Scientist: The target is an ATP-cone domain-containing protein from unclassified Candidatus Saccharibacteria, and the site is a mostly helical surface. The binder is an antibody Fv.

Target: MNMGGPITHVVKNSHHRHPEPFDREKLHKSIVAACLSSGAPAGHAESMARRVVGEVEAWVESRPEVTSNDIRRVASQGLRTYHPDASFLYEHHRSTL

Starting Fv: VH: QVQLQESGPGLVKPSETLSLTCTVSGFSVRMAFLHWVRQAPGKGLEWLGVIYNDGSTDYNTPFTSRLTISVDTSKNQFSLKLSSVTAADTAVYYCAREHWGALDHWGQGTLVTVSS VL: EIVLTQSPDFQSVTPKEKVTITCRASQSVGSLLHWYQQKPDQSPKLLIKHVSQSVSGIPSRFSGSGSGTDFTLTINSLEAEDAATYYCQQAYGEPLTFGQGTKLEIK

The two are predicted to dock like this:
């Protein structure tokens, strides 16, 4: 399901990278991976990822541009609420948007 | 000023389909996680299910064959249909919004009585 | 399914007293435990989220603590308006579940 509004672009921390459209699926996979690596059951990992991705999407909705660090920060803060160990792994794997 | 309001028939005959609508203001159903919870008279709270902002759903196990939760983004509403009802489905039905894992806003609730 | 067992089921209390309500989960729910207040003929209202996090508009006399499987809601100085039923709820596993409720009445 698409939000139907303007597409938020993600500005990378490195000046060698071009801005990209926000990719919810990439974030979802990163969160699932972090949860699974921390020992969460697959069903729990999927549930937490859906929640974190949805909250990040709501946060970026009115913003034309965000940095990849913004995305990582908001996602990790939200994931820490659900699963602190997964949040730590997510922050330190750099497999995010 | 987030608000949710349930609406629908208060009386449903056994074996028919219970149909409720939750009208939402102050946020978009398109960007929210939306729940249905019910409470039989004098009893506790029972979670029925959730619809996520991507349109996917999860239903409580006893209801997986009878429950449908759907969204109408053009009207900023979401709905519940519960088929094949019995007297055991008599309850107050609440819609609620999830924000960061907690149900932070609830509708007023609407009583649905299943009676011949 | 994760079962939440509250204690006590019912308590008659005097204003100004400290009240504690416990919630025990059948398995660890981490910090994904929330508390709700439901006054007669009203919808539930979120009191405490994620074990101990405050909620805007909720009096500071309400607090939460605990971890893993054992959680407590505390009302430090009960007021007459606090007569209600209190529910814990876990969001760790699906289905989401509520405790059976603790009803507080004023003596």
């Amino acid at each position: 399901m698409n939000m139907g509004g303007p597409i938020t672009h993600v500005v990378k921390n490195s000046h060698h990278r071009h801005p990209e459209p926000f990719d919810r699926e990439k974030l979802h996979k990163s969160i699932v991976a972090a949860c699974l690596s921390s020992g969460a059951p697959a069903g729990h990992a999927e549930s937490m990822a859906r929640r974190v991705v949805g909250e990040v999407e709501a946060w970026v909705e009115s913003r034309p541009e965000v940095t990849s660090n913004d995305i990582r920060r908001v996602a990790s803060q939200g994931l820490r609420t659900y699963h602190p160990d997964a949040s730590f792994l997510y922050e330190h794997h750099r497999s995010t948007l | 000023q987030v608000q949710l309001q349930e609406s629908g028939p208060g009386l449903v005959k056994p074996s028919e389909t219970l149909s409720l609508t939750c009208t939402v203001s102050g946020f978009s159903v398109r960007m929210a996680f939306l729940h249905w919870v019910r409470q039989a008279p004098g009893k506790g709270l029972e979670w029925l299910g959730v619809i996520y902002n991507d349109g996917s759903t999860d239903y409580n196990t006893p209801f997986t064959s009878r429950l449908t939760i759907s969204v109408d983004t053009s009207k900023n509403q979401f709905s519940l249909k519960l088929s094949s009802v019995t007297a055991a489905d008599t309850a107050v039905y609440y819609c609620a919004r999830e924000h960061w894992g907690a149900l932070d806003h609830w509708g007023q609730g609407t009583l649905v009585t299943v009676s011949s | 399914e994760i079962v939440l067992t509250q204690s006590p089921d019912f308590q008659s209390v005097t204003p100004k007293e400290k009240v504690t309500i416990t919630c025990r989960a059948s398995q660890s729910v981490g910090s994904l435990l929330h508390w709700y207040q439901q006054k007669p003929d009203q919808s539930p209202k979120l009191l405490i989220k994620h074990v101990s996090q405050s909620v805007s508009g909720i009096p500071s006399r309400f607090s939460g603590s605990g971890s893993g499987t054992d959680f407590t809601l505390t009302i430090n100085s009960l007021e007459a308006e606090d007569a209600a039923t209190y529910y814990c709820q876990q969001a760790y596993g699906e289905p989401l579940t509520f405790g059976q409720g603790t009803k507080l009445e004023i003596k």

Colleague: Every structure and binding outcome here is computed, not measured. H: and L: mark the binder's heavy and light chains, each numbered sequentially, and target residues have no prefix.

Scientist: With the starting Fv as the baseline, is this binder improved by H:Y52D?

Colleague: It appears not; predicted binding worsens. In CDR-H2, H:Y52 rests against R50 and R51 and hydrogen-bonds to R51. Aspartate trades that for a salt bridge to R50, while H:D58 loses its own bridge there and H:D54 gains one to R24. In this setting, the charge probably fails to repay the loss of the ring.

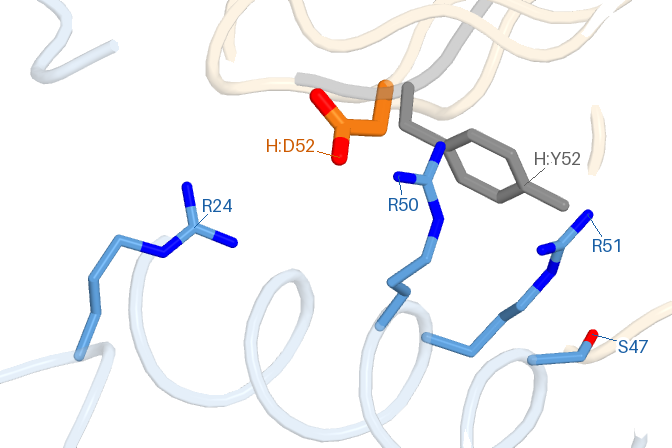
H:Y52D, with the old side chain gray, the new one orange, and target R24, S47, R50 and R51 blue. In every panel, a dashed line is a polar contact in that particular model; only those that persist from model to model count as bonds in the text.

Scientist: Would H:Y52D+H:H99N+L:L96I bind more weakly than the baseline, or more strongly?

Colleague: Far more weakly, the prediction says. Besides removing the ring, this alters H:H99 and L:L96, CDR3 residues that graze E55 and R51 respectively. The variant cannot be placed reliably on the target, so contacts cannot assign the blame.

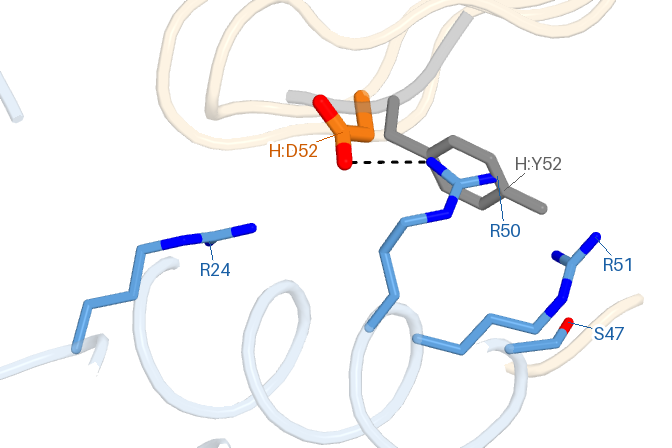
H:Y52D with target R24, S47, R50 and R51.

Scientist: Suppose I introduce H:G101S. What happens to binding?

Colleague: It is expected to stay put. The CDR-H3 glycine's backbone hydrogen-bonds to Y82, whereas serine only brushes E55 and Y82. L:Y92 also loses its backbone bond to H44. Neither bond seems decisive here, and the baseline stands.

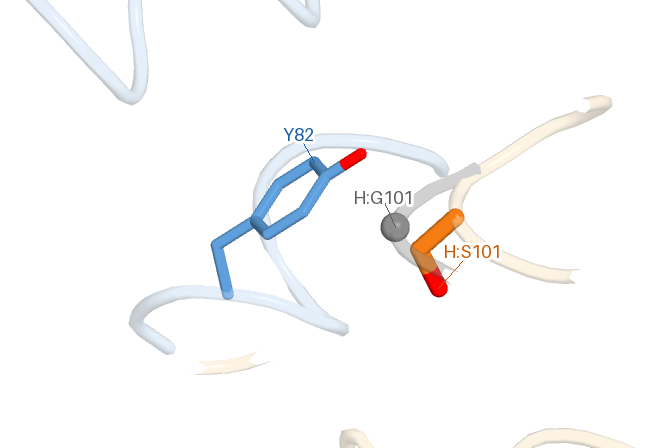
H:G101S beside target Y82.

Scientist: Tell me what L:E94N does to affinity.

Colleague: It leaves predicted affinity about unchanged. This CDR-L3 position goes from a salt bridge with R51 to a faint contact, and H:Y52 loses its hydrogen bond to R51. A new bridge from H:D54 to R24 may compensate. The edit is not kept.

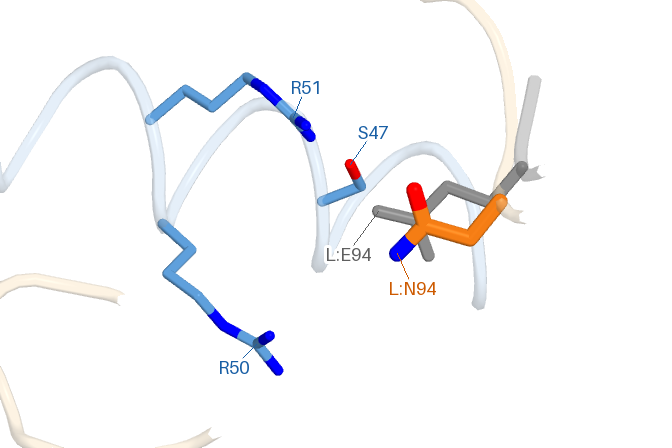
L:E94N with target S47, R50 and R51.

Scientist: Tell me plainly whether H:M31V+H:Y52D+H:H99R helps or harms.

Colleague: It harms modelled binding. Valine in CDR-H1 keeps methionine's contacts with E57 and E61 and adds A58, while H:R99 forms a salt bridge with E55. But H:D52 again swaps ring packing for a bridge to R50, and H:F33 leaves G54 for R50. The resemblance to the first round suggests the aspartate is costly, though these edits come together.

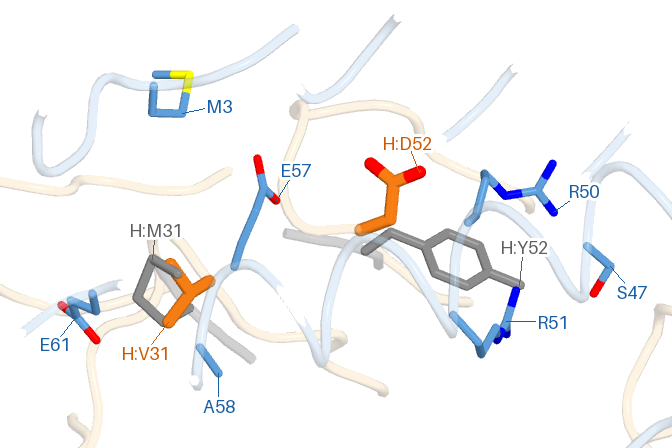
H:M31V+H:Y52D with target residues including R50, R51, E57, A58 and E61.

Scientist: Does H:S56I confer improved recognition of the target?

Colleague: Yes, predicted recognition improves, and this becomes the baseline. The CDR-H2 serine hardly reaches R50, but isoleucine packs against it. H:D54 replaces H:D58 as the salt-bridge partner of R50, and H:F33 gains contact with E55. Arginine has a hydrocarbon stem beneath its charged tip, which may explain why a nonpolar neighbor suits it.

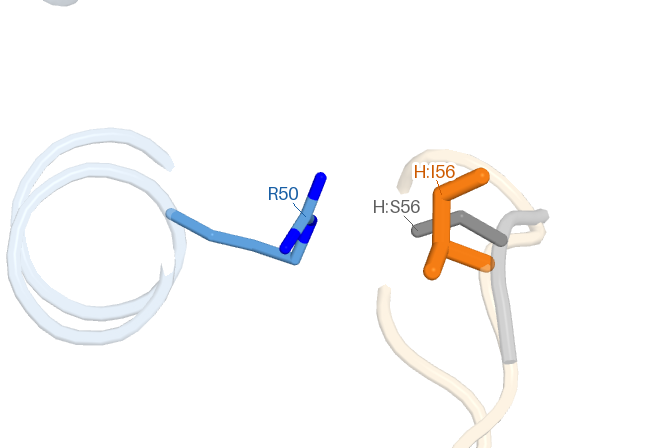
H:S56I beside target R50.

Scientist: Is that baseline improved by L:Y92F?

Colleague: It appears not; computed binding hardly changes. Either ring in CDR-L3 lies against H44, and the hydrogen bond to H44 comes from the backbone, so the hydroxyl looks dispensable. The baseline keeps tyrosine.

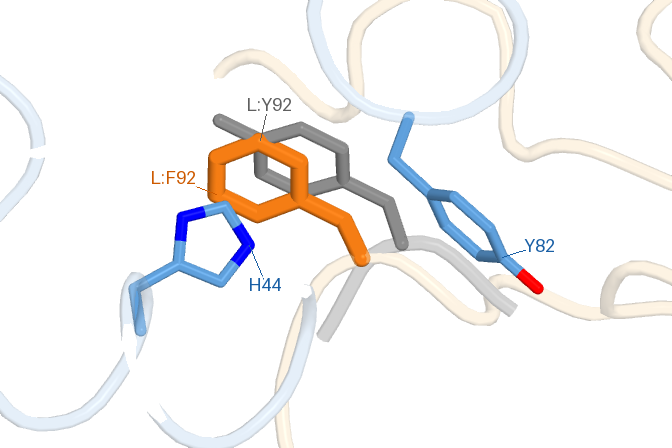
L:Y92F with target H44 and Y82.

Scientist: Would the H:E98N variant be a weaker binder, or a stronger one?

Colleague: Weaker, by prediction. H:E98 in CDR-H3 forms a salt bridge with R51, while neutral asparagine merely skims E55. R51 gains a bond to the backbone of L:A91 but loses contact with H:Y52, and H:F33 comes off E55. The glutamate may hold R51 where the ring can meet it.

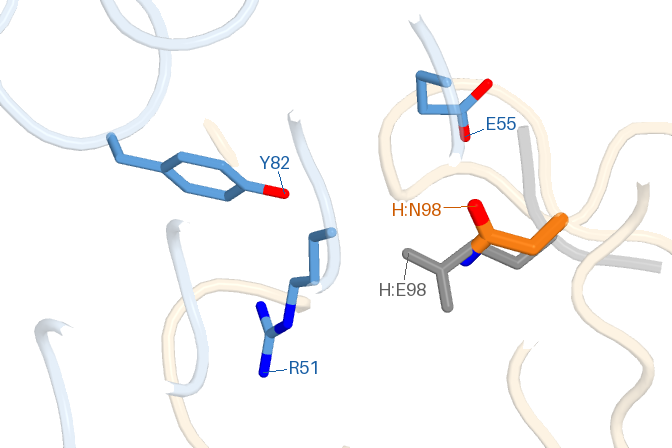
H:E98N with target R51, E55 and Y82.

Scientist: If I introduce H:Y52F+H:A102T, what happens to binding?

Colleague: Predicted binding increases, and both edits join H:S56I in the baseline. Phenylalanine still lies against R50 and R51, without tyrosine's hydrogen bond. Neither alanine nor threonine at H:102, in CDR-H3, touches the target consistently. The hydroxyl seems unnecessary, but the contacts don't explain the gain, and neither edit can claim it alone.

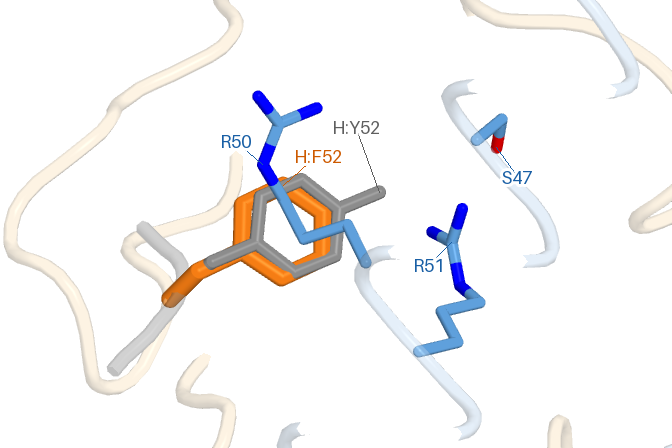
H:Y52F with target S47, R50 and R51.

Scientist: What does H:F33I+H:F52R+H:G101R do to affinity?

Colleague: It lowers expected affinity sharply. In the baseline, H:F33 of CDR-H1 covers R51, G54 and E55, H:F52 meets R50 and R51, and H:G101 bonds to Y82. No trustworthy arrangement emerges for the variant. Removing two rings while adding positive charge near the target's arginines is a plausible cause.

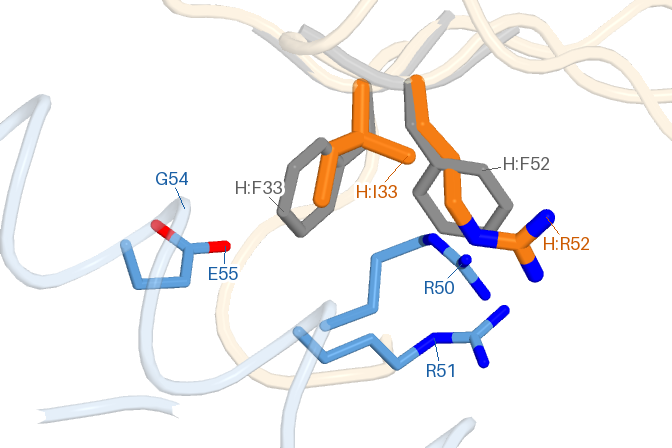
H:F33I+H:F52R laid onto the baseline's pose, with target R50, R51, G54 and E55.

Scientist: Plainly, does H:F33E+H:F52Y+L:E94D help or harm?

Colleague: It greatly harms predicted binding, and the new contacts are too uncertain to read. Tyrosine at H:52 is accommodated in earlier baselines, and L:D94 shortens a partner of R51 but keeps its charge. Suspicion therefore falls on H:F33E, which replaces a ring with an acid near E55, although nothing isolates it.

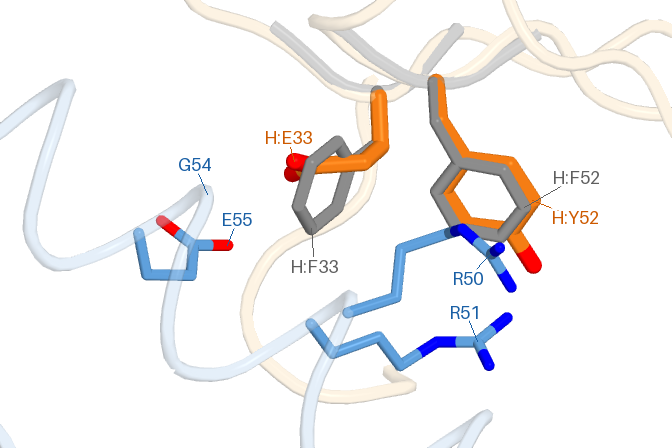
H:F33E+H:F52Y laid onto the baseline's pose, with target R50, R51, G54 and E55.

Scientist: Does H:M31R+H:F52D+H:H99R improve recognition?

Colleague: No, modelled recognition is far worse. The new side chains form salt bridges with E61, R50 and E55, respectively. However, methionine's packing on E57 and A58 disappears along with the H:F52 ring, H:F33 leaves G54 and E55, and H:N53 loses its hydrogen bond to E57. Exposed charge pairs compete with water, so they may be poor payment for that fit.

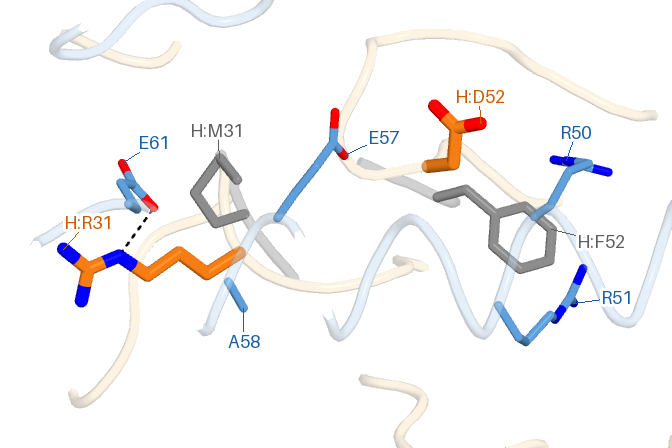
H:M31R+H:F52D with target R50, R51, E57, A58 and E61.

Scientist: Is the binder improved by H:D54E+H:D104E+L:Q53E?

Colleague: It appears not; predicted binding falls steeply. Beforehand, H:D54 in CDR-H2 bridges to R50, H:D104 in CDR-H3 has no stable target contact, and L:Q53 in CDR-L2 grazes T81. The edits lengthen two acids and add another, but without a dependable structure the cause stays open.

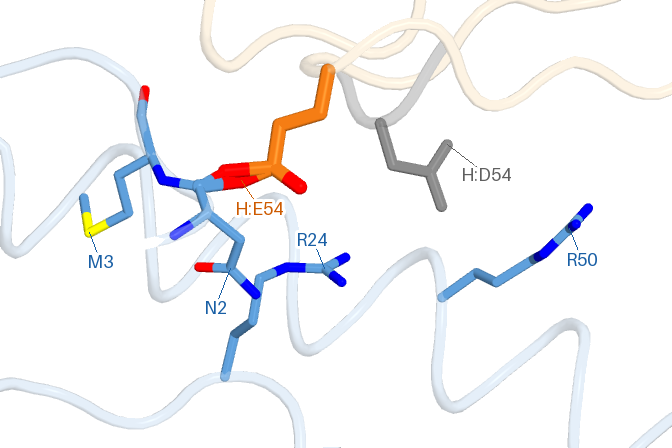
H:D54E with target N2, M3, R24 and R50.

Scientist: Would H:G101S+L:L32A+L:Y92F bind more weakly than the baseline, or more strongly?

Colleague: More strongly, the prediction says, and all three are carried forward. The smaller L:A32 in CDR-L1 still touches Y82, while L:F92 keeps H44 and now reaches Y82 too. L:S31 gains a backbone-to-backbone hydrogen bond with T81. Against that, H:S101 gives up glycine's bond to Y82, H:M31 leaves A58, and H:E98 sits near the like-charged E55. Trimming the leucine may let the ring approach Y82. The other two edits are each neutral on earlier baselines, but L:L32A never appears alone, so the credit belongs to the combination.

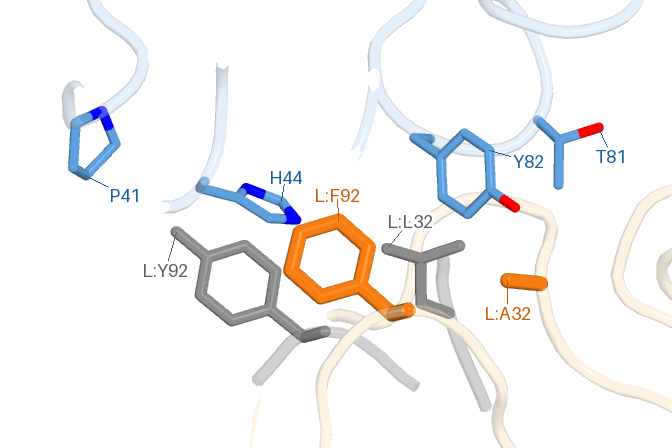
L:Y92F+L:L32A with target P41, H44, T81 and Y82.

Scientist: Say I introduce H:F52D+L:E94D. What happens to binding?

Colleague: Computed binding stays about level, so the baseline holds. H:D52 exchanges ring packing for a bridge to R50, and L:D94 preserves the bridge to R51. H:F33 shifts from G54 and E55 to R50, H:N53 loses E57, H:D54 gains R24, and H:M31 regains A58. Aspartate at H:52 is thus tolerated in this company, for reasons the contacts don't settle.

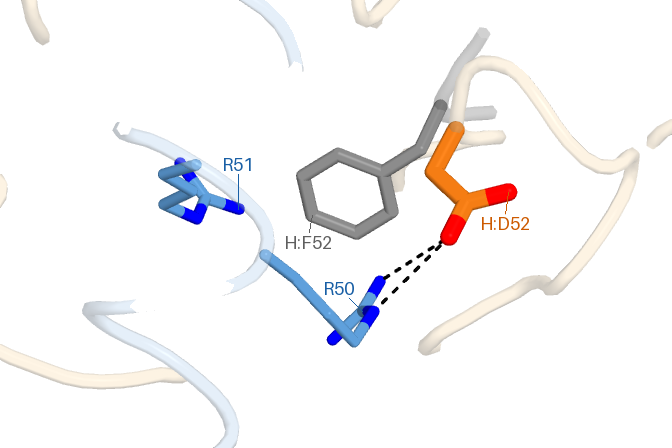
H:F52D with target R50 and R51.

Scientist: Which design ranks best overall?

Colleague: The one carrying H:Y52F+H:S56I+H:G101S+H:A102T+L:L32A+L:Y92F, which is predicted to bind far better than the starting Fv, with a confidently modelled interface.

Its sequence: VH: QVQLQESGPGLVKPSETLSLTCTVSGFSVRMAFLHWVRQAPGKGLEWLGVIFNDGITDYNTPFTSRLTISVDTSKNQFSLKLSSVTAADTAVYYCAREHWSTLDHWGQGTLVTVSS VL: EIVLTQSPDFQSVTPKEKVTITCRASQSVGSALHWYQQKPDQSPKLLIKHVSQSVSGIPSRFSGSGSGTDFTLTINSLEAEDAATYYCQQAFGEPLTFGQGTKLEIK

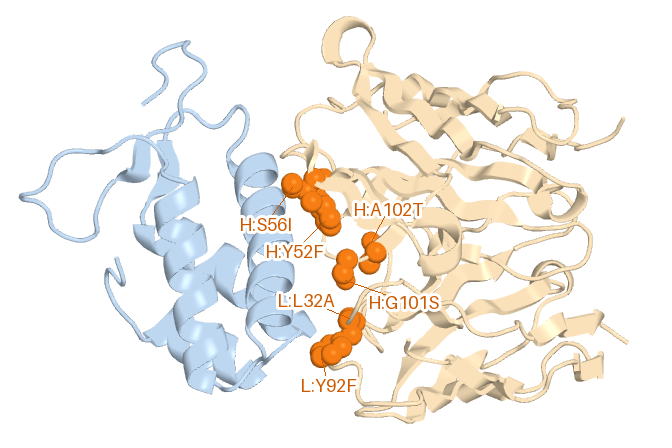
The whole final complex, target pale blue and binder pale orange, with side chains that differ from the start as orange spheres.

Scientist: So what does this target want from a binder?

Colleague: The predictions favor surrounding R50 and R51 with both packing and negative charge: rings at H:33 and H:52, isoleucine at H:56, and acids at H:54, H:98 and, less critically, L:94. Around H44, T81 and Y82, they favor a small L:32 with an aromatic L:92, seen together with serine at H:101. H:W100 against E55, V74 and G78, H:M31 and H:N53 at E57, and H:R30 at E61 extend the interface, though none is varied alone.

They argue against neutralizing H:E98, replacing H:F33 (judging only from combined edits), and trading packing for extra salt bridges, which at best breaks even.